# Interface review of a minibinder against D-aminoacyl-tRNA deacylase

The target was D-aminoacyl-tRNA deacylase from Cellvibrio japonicus, an enzyme that removes D-amino acids from mischarged tRNAs. Its site comprised an exposed strand edge, a largely hydrophobic sheet face and the loops around them.

Target sequence: MLGLIQRVRRASVEVDQQVVGEIDQGMLLLLGIQKTDTEASADKLIDKLLAYRLFADADNRMNCNLQQVDGGILVVSQFTLAADTKKGLRPSFSSAAPPAQAQQLYDYFVTQLRSRHAKVATGIFAADMQVSLVNDGPVTFMLEMD

The starting binder had 69 residues and met this site with one strand, the loops beside it and two helices.

Starting sequence: QEEQRVRLYDGPGDTPDEVRKALNSVQYRISITKEGIEHSDSDEQKAALKRLLARLERLEKSFKEFLAQ

The two are predicted to dock like this:
């Protein structure tokens, strides 16, 4: 399961010109779901995500995690994040999960994340989304869980 | 700081319009992945981001070739 994260001062997502999710200070998470992913993959990614130290402490050192700053997380599904075109002339999504399987794991991920963190917002799975953000950094990192 | 707006299409599609939306999303991810490589203090994170960048650039090329038909 793949997470591409940006640290933000704020972020929001619109679908059909309506805000469906928003956060203040926190993380914008682009979530990619692979066909080999399981509920255990989701649980491991959540553990890593919540523990990752990317926020400044009182001394301006990146020693704080999301929960220590009471930050938000905005979850945006990104099917093409799991894509690989290493073979053939057409875009190959052979590593990406089928849409129905990906939605089930996305829903599991969001449910588990909300059970462990208060400030969770989401986009709409498989939607055409407008994302607005104020970058806080830049601070960008990649998390990969098998 | 300036607010950014980005269109992130999240669907497997094979029409030219759907592929154009997916291409824009890939180009955004390429941009932020390059920023992450430039500003990372971790060799492990740089390596992960470089692997991602290589996949995204292959995907970008594939979408551009599809649209050029």
């Amino acid at each position: 399961m793949l997470g591409l994260i940006q640290r933000v001062r704020r972020a929001s997502v619109e679908v059909d010109q309506q805000v469906v999710g928003e956060i203040d200070q926190g993380m914008l998470l682009l979530l990619g779901i692979q066909k080999t992913d399981t509920e255990a993959s989701a649980d491991k990614l959540i553990d890593k995500l919540l523990a990752y130290r990317l926020f400044a402490d009182a001394d301006n050192r990146m020693n704080c995690n999301l929960q220590q700053v009471d930050g938000g997380i905005l979850v945006v599904s990104q099917f093409t994040l799991a894509a690989d075109t290493k073979k053939g002339l057409r875009p190959s999504f052979s590593s990406a999960a089928p849409p129905a399987q990906a939605q089930q794991l996305y829903d599991y991920f969001v449910t588990q994340l909300r059970s462990r963190h208060a400030k969770v917002a989401t986009g709409i799975f498989a939607a055409d989304m407008q994302v607005s953000l104020v970058n806080d950094g830049p601070v960008t990192f990649m998390l990969e869980m098998d | 700081q300036e607010e950014q707006r980005v269109r992130l299409y999240d669907g497997p599609g094979d029409t030219p319009d759907e592929v154009r939306k997916a291409l824009n999303s890939v180009q955004y991810r390429i941009s932020i992945t390059k920023e992450g490589i430039e500003h990372s203090d971790s060799d492990e994170q740089k390596a992960a981001l470089k692997r991602l960048l290589a996949r995204l650039e292959r995907l970008e090329k594939s979408f551009k070739e599809f649209l050029a038909q």

All structures and outcomes here were computed, so each verdict reflects a modelled interface and no laboratory measurement.

The binder's strand paired with the target's edge from Met129 to Leu133, while its helices covered target Leu4, Leu30, Leu81 and Met142. Each mutant was made from and compared with the parent, the best design at that point. Mutations were carried forward only where stated.

## Helix 2 and the paired strand

The first mutant changed arginine 51 to phenylalanine and arginine 58 to asparagine in helix 2, where the arginines had formed salt bridges with target Glu144 and Asp84, respectively. The pair was predicted to impair binding severely. The binder could no longer be placed reliably, perhaps because both charge pairs were gone, though neither mutation was tested alone.

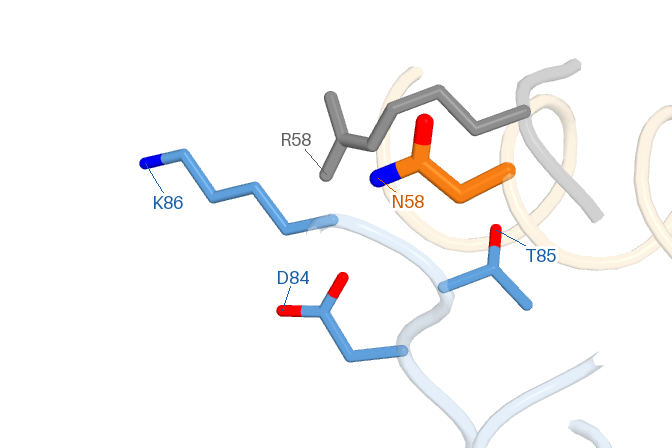
Arginine 58 to asparagine, overlaid on the parent's pose near target Asp84, Thr85 and Lys86, with the old side chain gray, the new one orange and target residues blue. In every panel, a dashed line is a polar contact in that particular model; the text goes by what most predictions agree on, which may be fewer bonds.

Arginine 5 to isoleucine came with glutamine 45 to asparagine. On the strand, Arg5 had made a salt bridge with target Glu14 and a hydrogen bond to Ser132; in helix 2, Gln45 had touched target Phe141 and bonded to the backbone of Met142. This mutant was predicted to boost binding and became the parent. Ile5 lay against target Gln130, while Asn45 kept the glutamine's contacts and added a hydrogen bond to the backbone of target Thr140. The shorter amide may have fitted that backbone better, but either mutation could have supplied the gain.

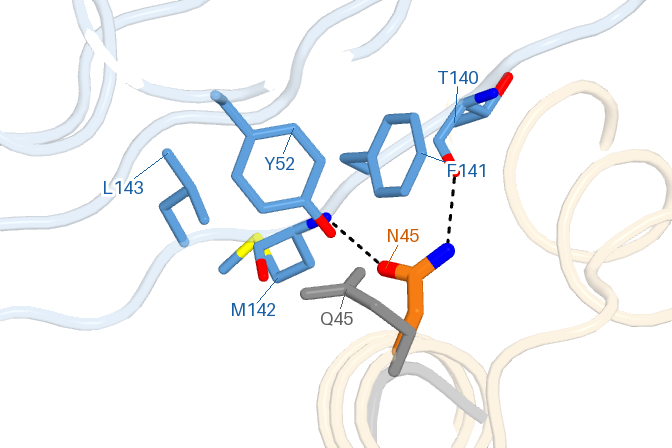
Glutamine 45 to asparagine, beside target Thr140, Phe141 and Met142.

The next mutant returned isoleucine 5 to arginine and changed leucine 49 to phenylalanine in helix 2. The old residues had rested on target Gln130 and Met142, respectively. Predicted binding diminished sharply. Arg5 regained its polar partners and Phe49 spread across target Thr140, Phe141 and Met142, but binder Asn45 lost its bond to Thr140 and binder His39 left target Pro138. The ring may have pushed its neighbors out of place, although its effect was not separated from the reversion.

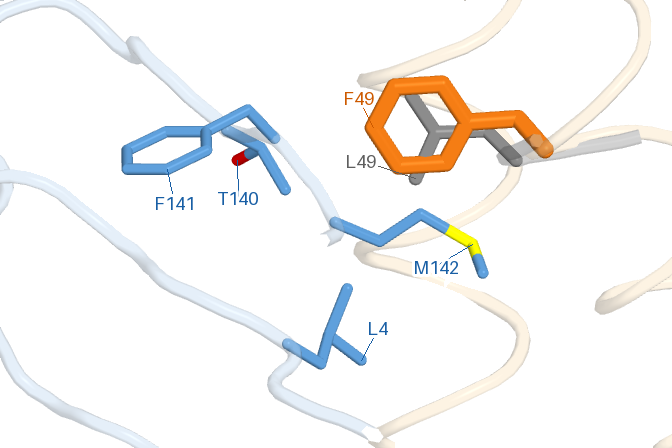
Leucine 49 to phenylalanine, with target Leu4, Thr140, Phe141 and Met142.

## Helix 1 and the end of the strand

Arginine 7 to glutamine altered a strand residue that had formed a salt bridge with target Asp128. It was paired with isoleucine 32 to phenylalanine, at a helix 1 position lying on target Leu4 and Gln6. Together they were predicted to diminish binding greatly. Gln7 held Asp128 by a hydrogen bond only, Phe32 kept Gln6 but lost Leu4, and binder Tyr28 no longer bonded to Gln6. Both the missing charge and a poorer fit on the sheet could have contributed.

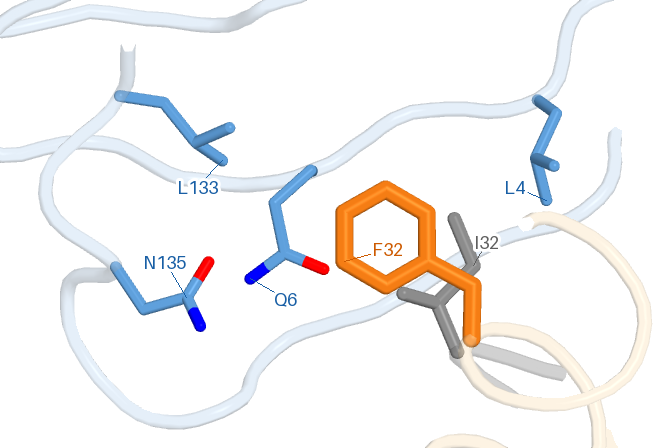
Isoleucine 32 to phenylalanine, near target Leu4, Gln6, Leu133 and Asn135.

Another mutant combined tyrosine 9 to phenylalanine, where the strand touched target Asp128, with isoleucine 32 to tyrosine, over target Leu4 and Gln6. It was predicted to impair binding. Phe9 still met Asp128, and Tyr32 hydrogen-bonded to Gln6 but gave up Leu4. Both aromatic replacements at position 32 thus lost the same contact, suggesting that isoleucine fitted better, though each came with a second mutation.

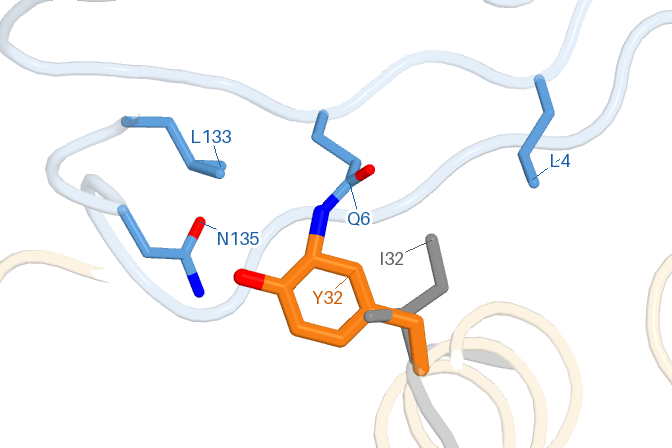
Isoleucine 32 to tyrosine, near target Leu4, Gln6, Leu133 and Asn135.

## Along helix 2

Alanine 48 to glycine removed a methyl group that had sat against target Met142. This single mutation was predicted to diminish binding. Gly48 hardly reached the methionine, so the cost probably came from lost packing, glycine's tendency to loosen a helix, or both.

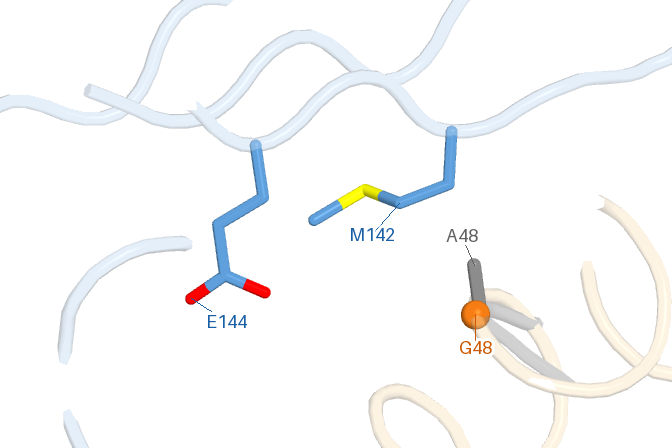
Alanine 48 to glycine, opposite target Met142 and Glu144.

Asparagine 45 to aspartate replaced the amide that had bonded to the backbone of target Thr140 and Met142 and touched Phe141. The prediction was for heavily impaired binding. Asp45 stayed against Phe141 and found a hydrogen bond to target Tyr52, but both backbone bonds disappeared. Charged aspartate has nearly asparagine's shape yet cannot donate a hydrogen bond, which suggested that this position needed a donor, as the original glutamine had also been.

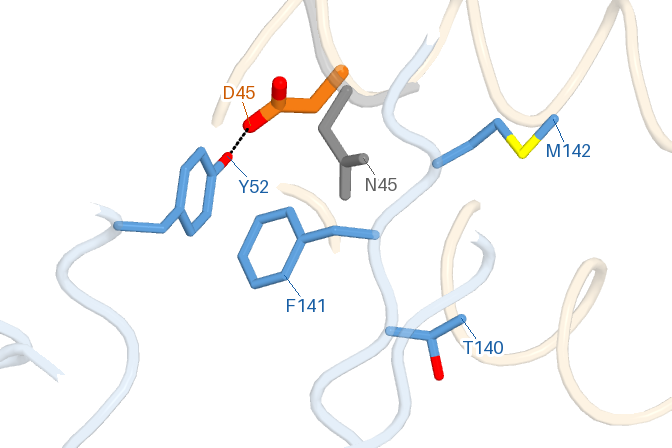
Asparagine 45 to aspartate, among target Tyr52, Thr140, Phe141 and Met142.

Alanine 22 to valine in helix 1 accompanied alanine 48 to valine. Ala22 had only grazed target Thr80, while Ala48 had contacted target Met142. Predicted binding was essentially unchanged, and the parent was retained. Val22 reached Thr80 and Val48 touched both Met142 and Glu144, but binder Leu49 shifted from Met142 to Phe141. The added bulk may simply have traded some contacts for others.

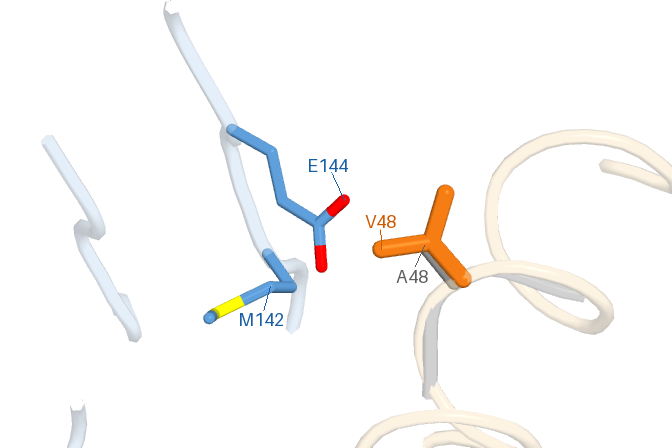
Alanine 48 to valine, opposite target Met142 and Glu144.

Glutamate 57 to glutamine neutralized a helix 2 residue with no lasting target contact. It left predicted binding about the same and was not kept. Gln57 found no steady partner either, which probably explained the tolerance. Packing between binder Val6 and target Val131 dropped out even here, so small contact changes far from a mutation deserved caution.

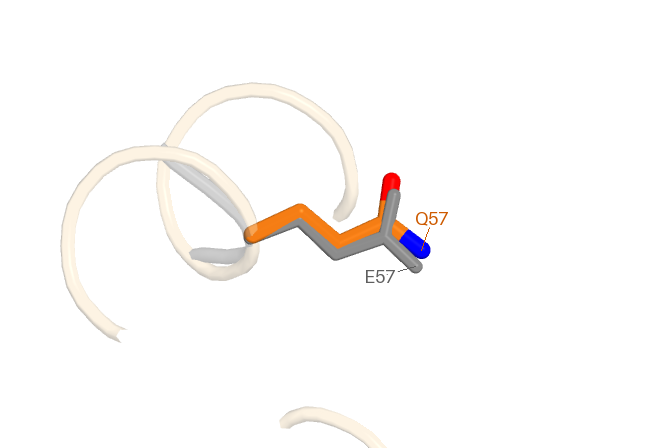
Glutamate 57 to glutamine, with no target residue near enough to draw.

Leucine 52 to tryptophan was combined with serine 62 to glutamate. Leu52 had nestled among target Leu4, Leu81 and Met142, and Ser62 had bonded to the backbone of target Leu89. The mutant was predicted to impair binding drastically. The binder adopted a different pose, with Trp52 beside target Ala126, Ala127 and Asp128 and Glu62 lacking a stable partner. Added bulk, added charge or both may have disfavored the original arrangement.

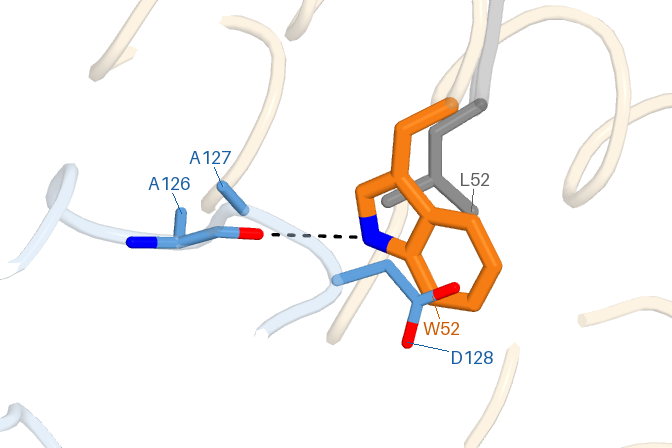
Leucine 52 to tryptophan, with the parent overlaid on the new pose near target Ala126, Ala127 and Asp128.

Asparagine 45 to glutamine and alanine 48 to arginine changed two residues facing target Met142; the asparagine had also engaged Thr140 and Phe141. They were predicted to diminish binding. Gln45 lacked the bond to Thr140, and although Arg48 bonded to the Met142 backbone, it lost the alanine's packing. Binder Arg51 also lost its salt bridge with target Glu144. This was consistent with a preference for compact residues here, without showing which mutation mattered more.

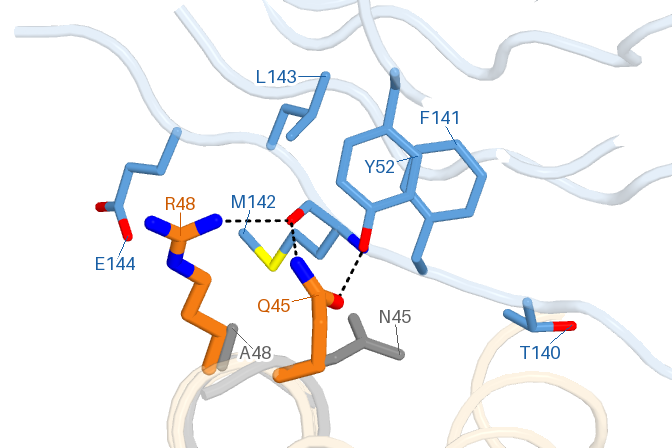
Asparagine 45 to glutamine and alanine 48 to arginine, along target Thr140 to Glu144.

## The strand's contacts with the target sheet

Valine 6 to asparagine put a polar group where the binder had both packed against target Val131 and paired with its backbone. A large loss of binding was predicted. Asn6 kept the backbone bond without the packing, and binder Asp10 lost a hydrogen bond to target Ala126. Since that packing also vanished in a neutral mutant, it was unlikely to be the whole explanation; asparagine's weaker preference for a strand may have mattered too.

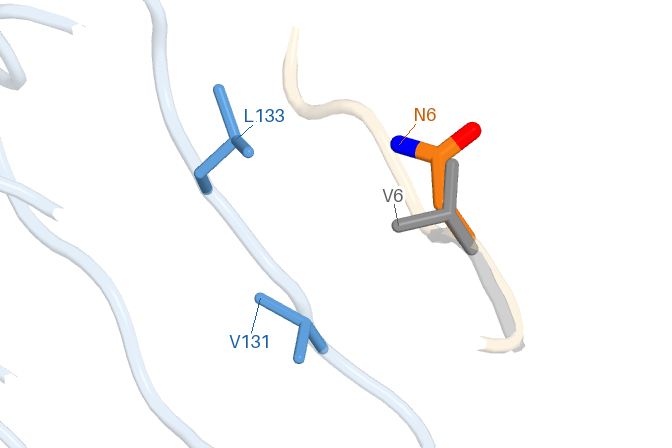
Valine 6 to asparagine, beside target Val131 and Leu133.

Isoleucine 5 to threonine was made together with leucine 8 to phenylalanine. Ile5 had touched target Gln130, while Leu8 had leaned on target Val131 and paired with the Met129 backbone. The combination was predicted to impair binding. Thr5 bonded to target Ser132 and Phe8 additionally reached target Leu30 and Gln78, but binder Gln4 and Val6 lost their packing. The ring may have won its contacts at the expense of the rest of the strand, though the threonine could also have been responsible.

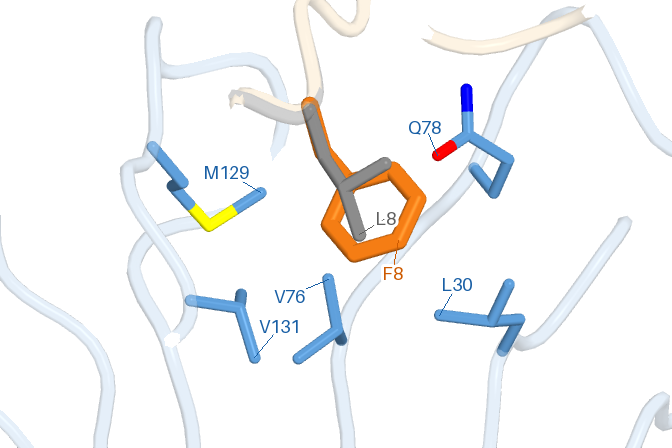
Leucine 8 to phenylalanine, among target Leu30, Val76, Gln78, Met129 and Val131.

## The middle and far end of helix 2

Leucine 59 to phenylalanine enlarged a side chain seated on target Thr80 and Ala83. Binding was predicted to diminish. Phe59 kept Ala83 but exchanged Thr80 for Asp84 and Thr85, while binder Asp10 lost bonds to the backbone of target Gln78 and Ala127. The ring plausibly shifted how this end of the binder sat.

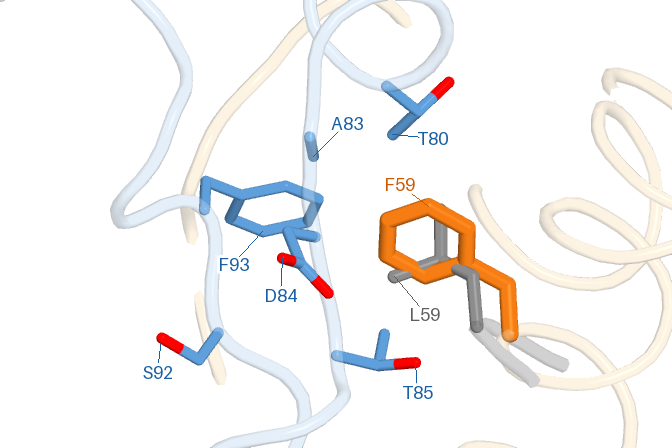
Leucine 59 to phenylalanine, near target Thr80, Ala83, Asp84 and Thr85.

Leucine 52 to tryptophan was then tried alone, in the patch formed by target Leu4, Leu81 and Met142. It was predicted to impair binding severely. Trp52 kept those contacts and added target Leu2, while the salt bridge to target Glu144 passed from binder Arg51 to Arg55. The indole was probably too large to fit without disturbing its surroundings, even though it touched more of the target.

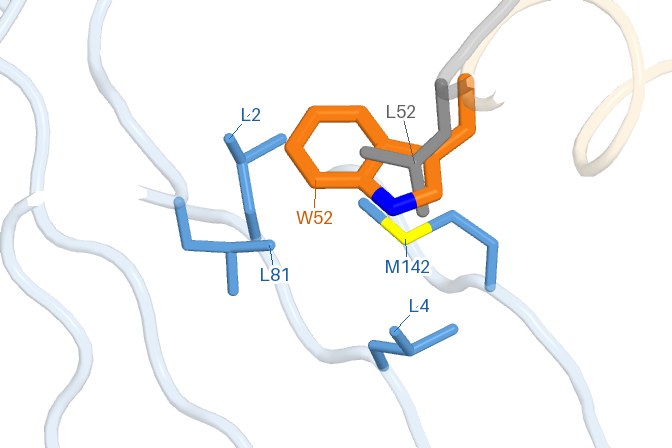
Leucine 52 to tryptophan, among target Leu2, Leu4, Leu81 and Met142.

Isoleucine 5 to tyrosine, on the strand beside target Gln130, was joined by phenylalanine 63 to glutamine, where helix 2 had covered target Thr80 and Pro91. This pair was predicted to diminish binding greatly, and no dependable bound arrangement emerged. Losing the aromatic contact at position 63 was one possible cause, but there were no reliable contacts to distinguish it from the tyrosine's effect.

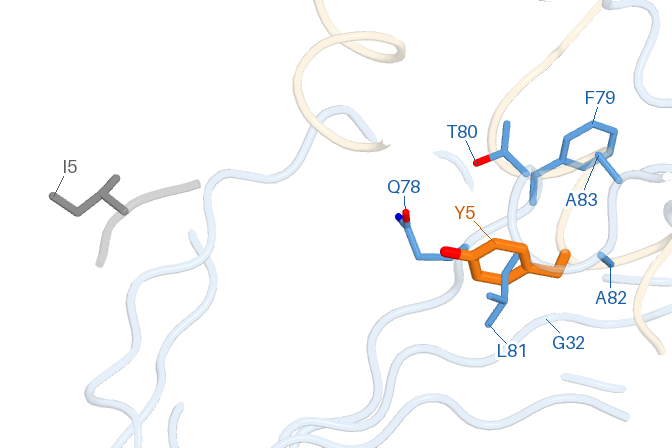
Isoleucine 5 to tyrosine, overlaid on the parent's pose, with target Gly32 and Gln78 to Ala83 drawn.

## The loops flanking the strand

Aspartate 10 to isoleucine changed a loop residue that had hydrogen-bonded to target Ser77 and to the backbone of Gln78, Phe79, Ala126 and Ala127. Predicted binding was profoundly impaired, and the binder's position became uncertain. An isoleucine side chain cannot accept hydrogen bonds, so the mutation most likely removed a polar anchor.

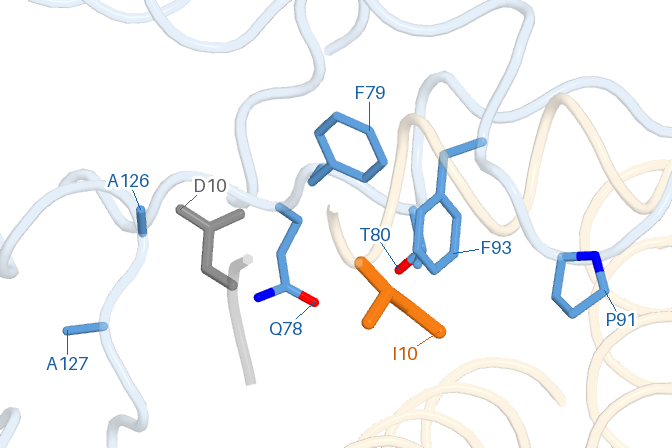
Aspartate 10 to isoleucine, overlaid on the parent's pose near target Gln78, Phe79, Ala126 and Ala127.

In the loop before the strand, glutamate 3 to leucine replaced a residue that touched target Val134 and, in this parent, no longer formed its initial salt bridge with target Arg10. The mutation was predicted to improve binding and was carried forward. Leu3 lay against both Ser132 and Val134 of the target. With the charge unpaired, a hydrophobic side chain probably suited the valine surface better.

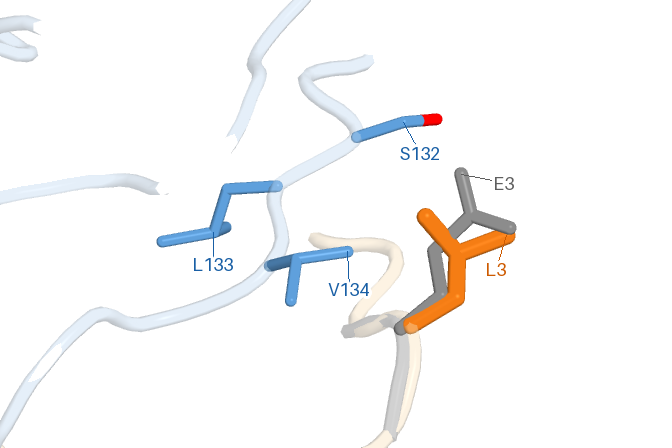
Glutamate 3 to leucine, over target Ser132, Leu133 and Val134.

## Helix 1 on the sheet face

Arginine 29 to methionine changed a helix 1 residue that had packed against target Leu4, Leu30 and Thr80 and hydrogen-bonded to Gln78 and Thr80. It was predicted to boost binding and was kept. Met29 gave up those hydrogen bonds but touched all the same residues, along with target Leu81. A flexible, uncharged side chain likely filled this leucine-rich patch without the cost of burying a charge.

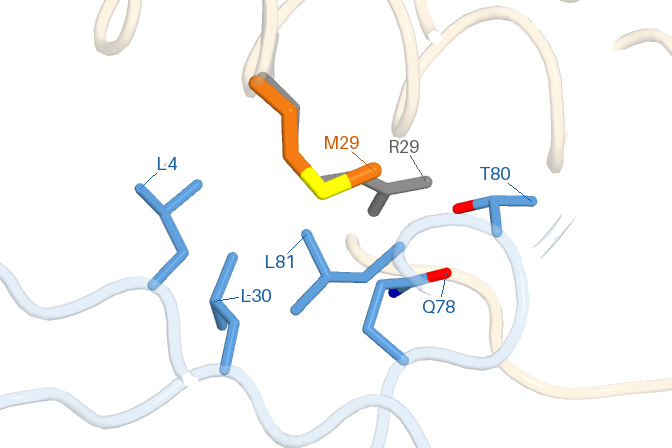
Arginine 29 to methionine, among target Leu4, Leu30, Gln78, Thr80 and Leu81.

## The whole interface

That mutant was the best design overall and was predicted to bind far better than the start. It carried glutamate 3 to leucine, arginine 5 to isoleucine, arginine 29 to methionine and glutamine 45 to asparagine.

Final sequence: QELQIVRLYDGPGDTPDEVRKALNSVQYMISITKEGIEHSDSDENKAALKRLLARLERLEKSFKEFLAQ

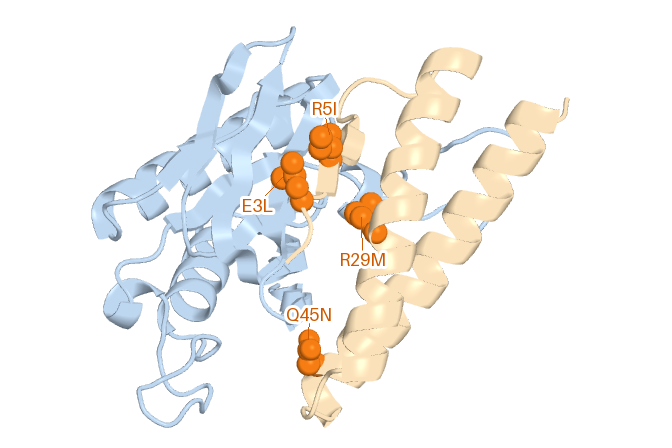
The final complex, with the target pale blue, the binder pale orange and side chains that differ from the start as orange spheres.

On the sheet face around target Leu4, the predictions favored medium-sized hydrophobic side chains: methionine at binder position 29, leucine at 52 and, less certainly, isoleucine at 32. They also favored leucine at 59 against target Thr80 and Ala83, and, along the target's strand edge, leucine at 3 and valine at 6. Position 48 was best left small, with alanine preferred over glycine and valine tolerated in a double mutant.

Two polar positions appeared to anchor the modelled interface: aspartate at 10, accepting hydrogen bonds around target Ser77, and asparagine at 45, offering a donor to the target backbone at Thr140 and Met142. Binder Ile5, Leu8, Leu49 and Phe63 also seemed worth keeping, as did the arginines at 7, 51 and 58 facing target Asp128, Glu144 and Asp84, although that evidence came only from double mutants.

The predictions disfavored larger aromatic rings at 52 and 59, and possibly at 8, 32 and 49, even where a ring reached more of the target. They likewise disfavored asparagine at 6, a hydrophobic replacement at 10 and a carboxylate at 45.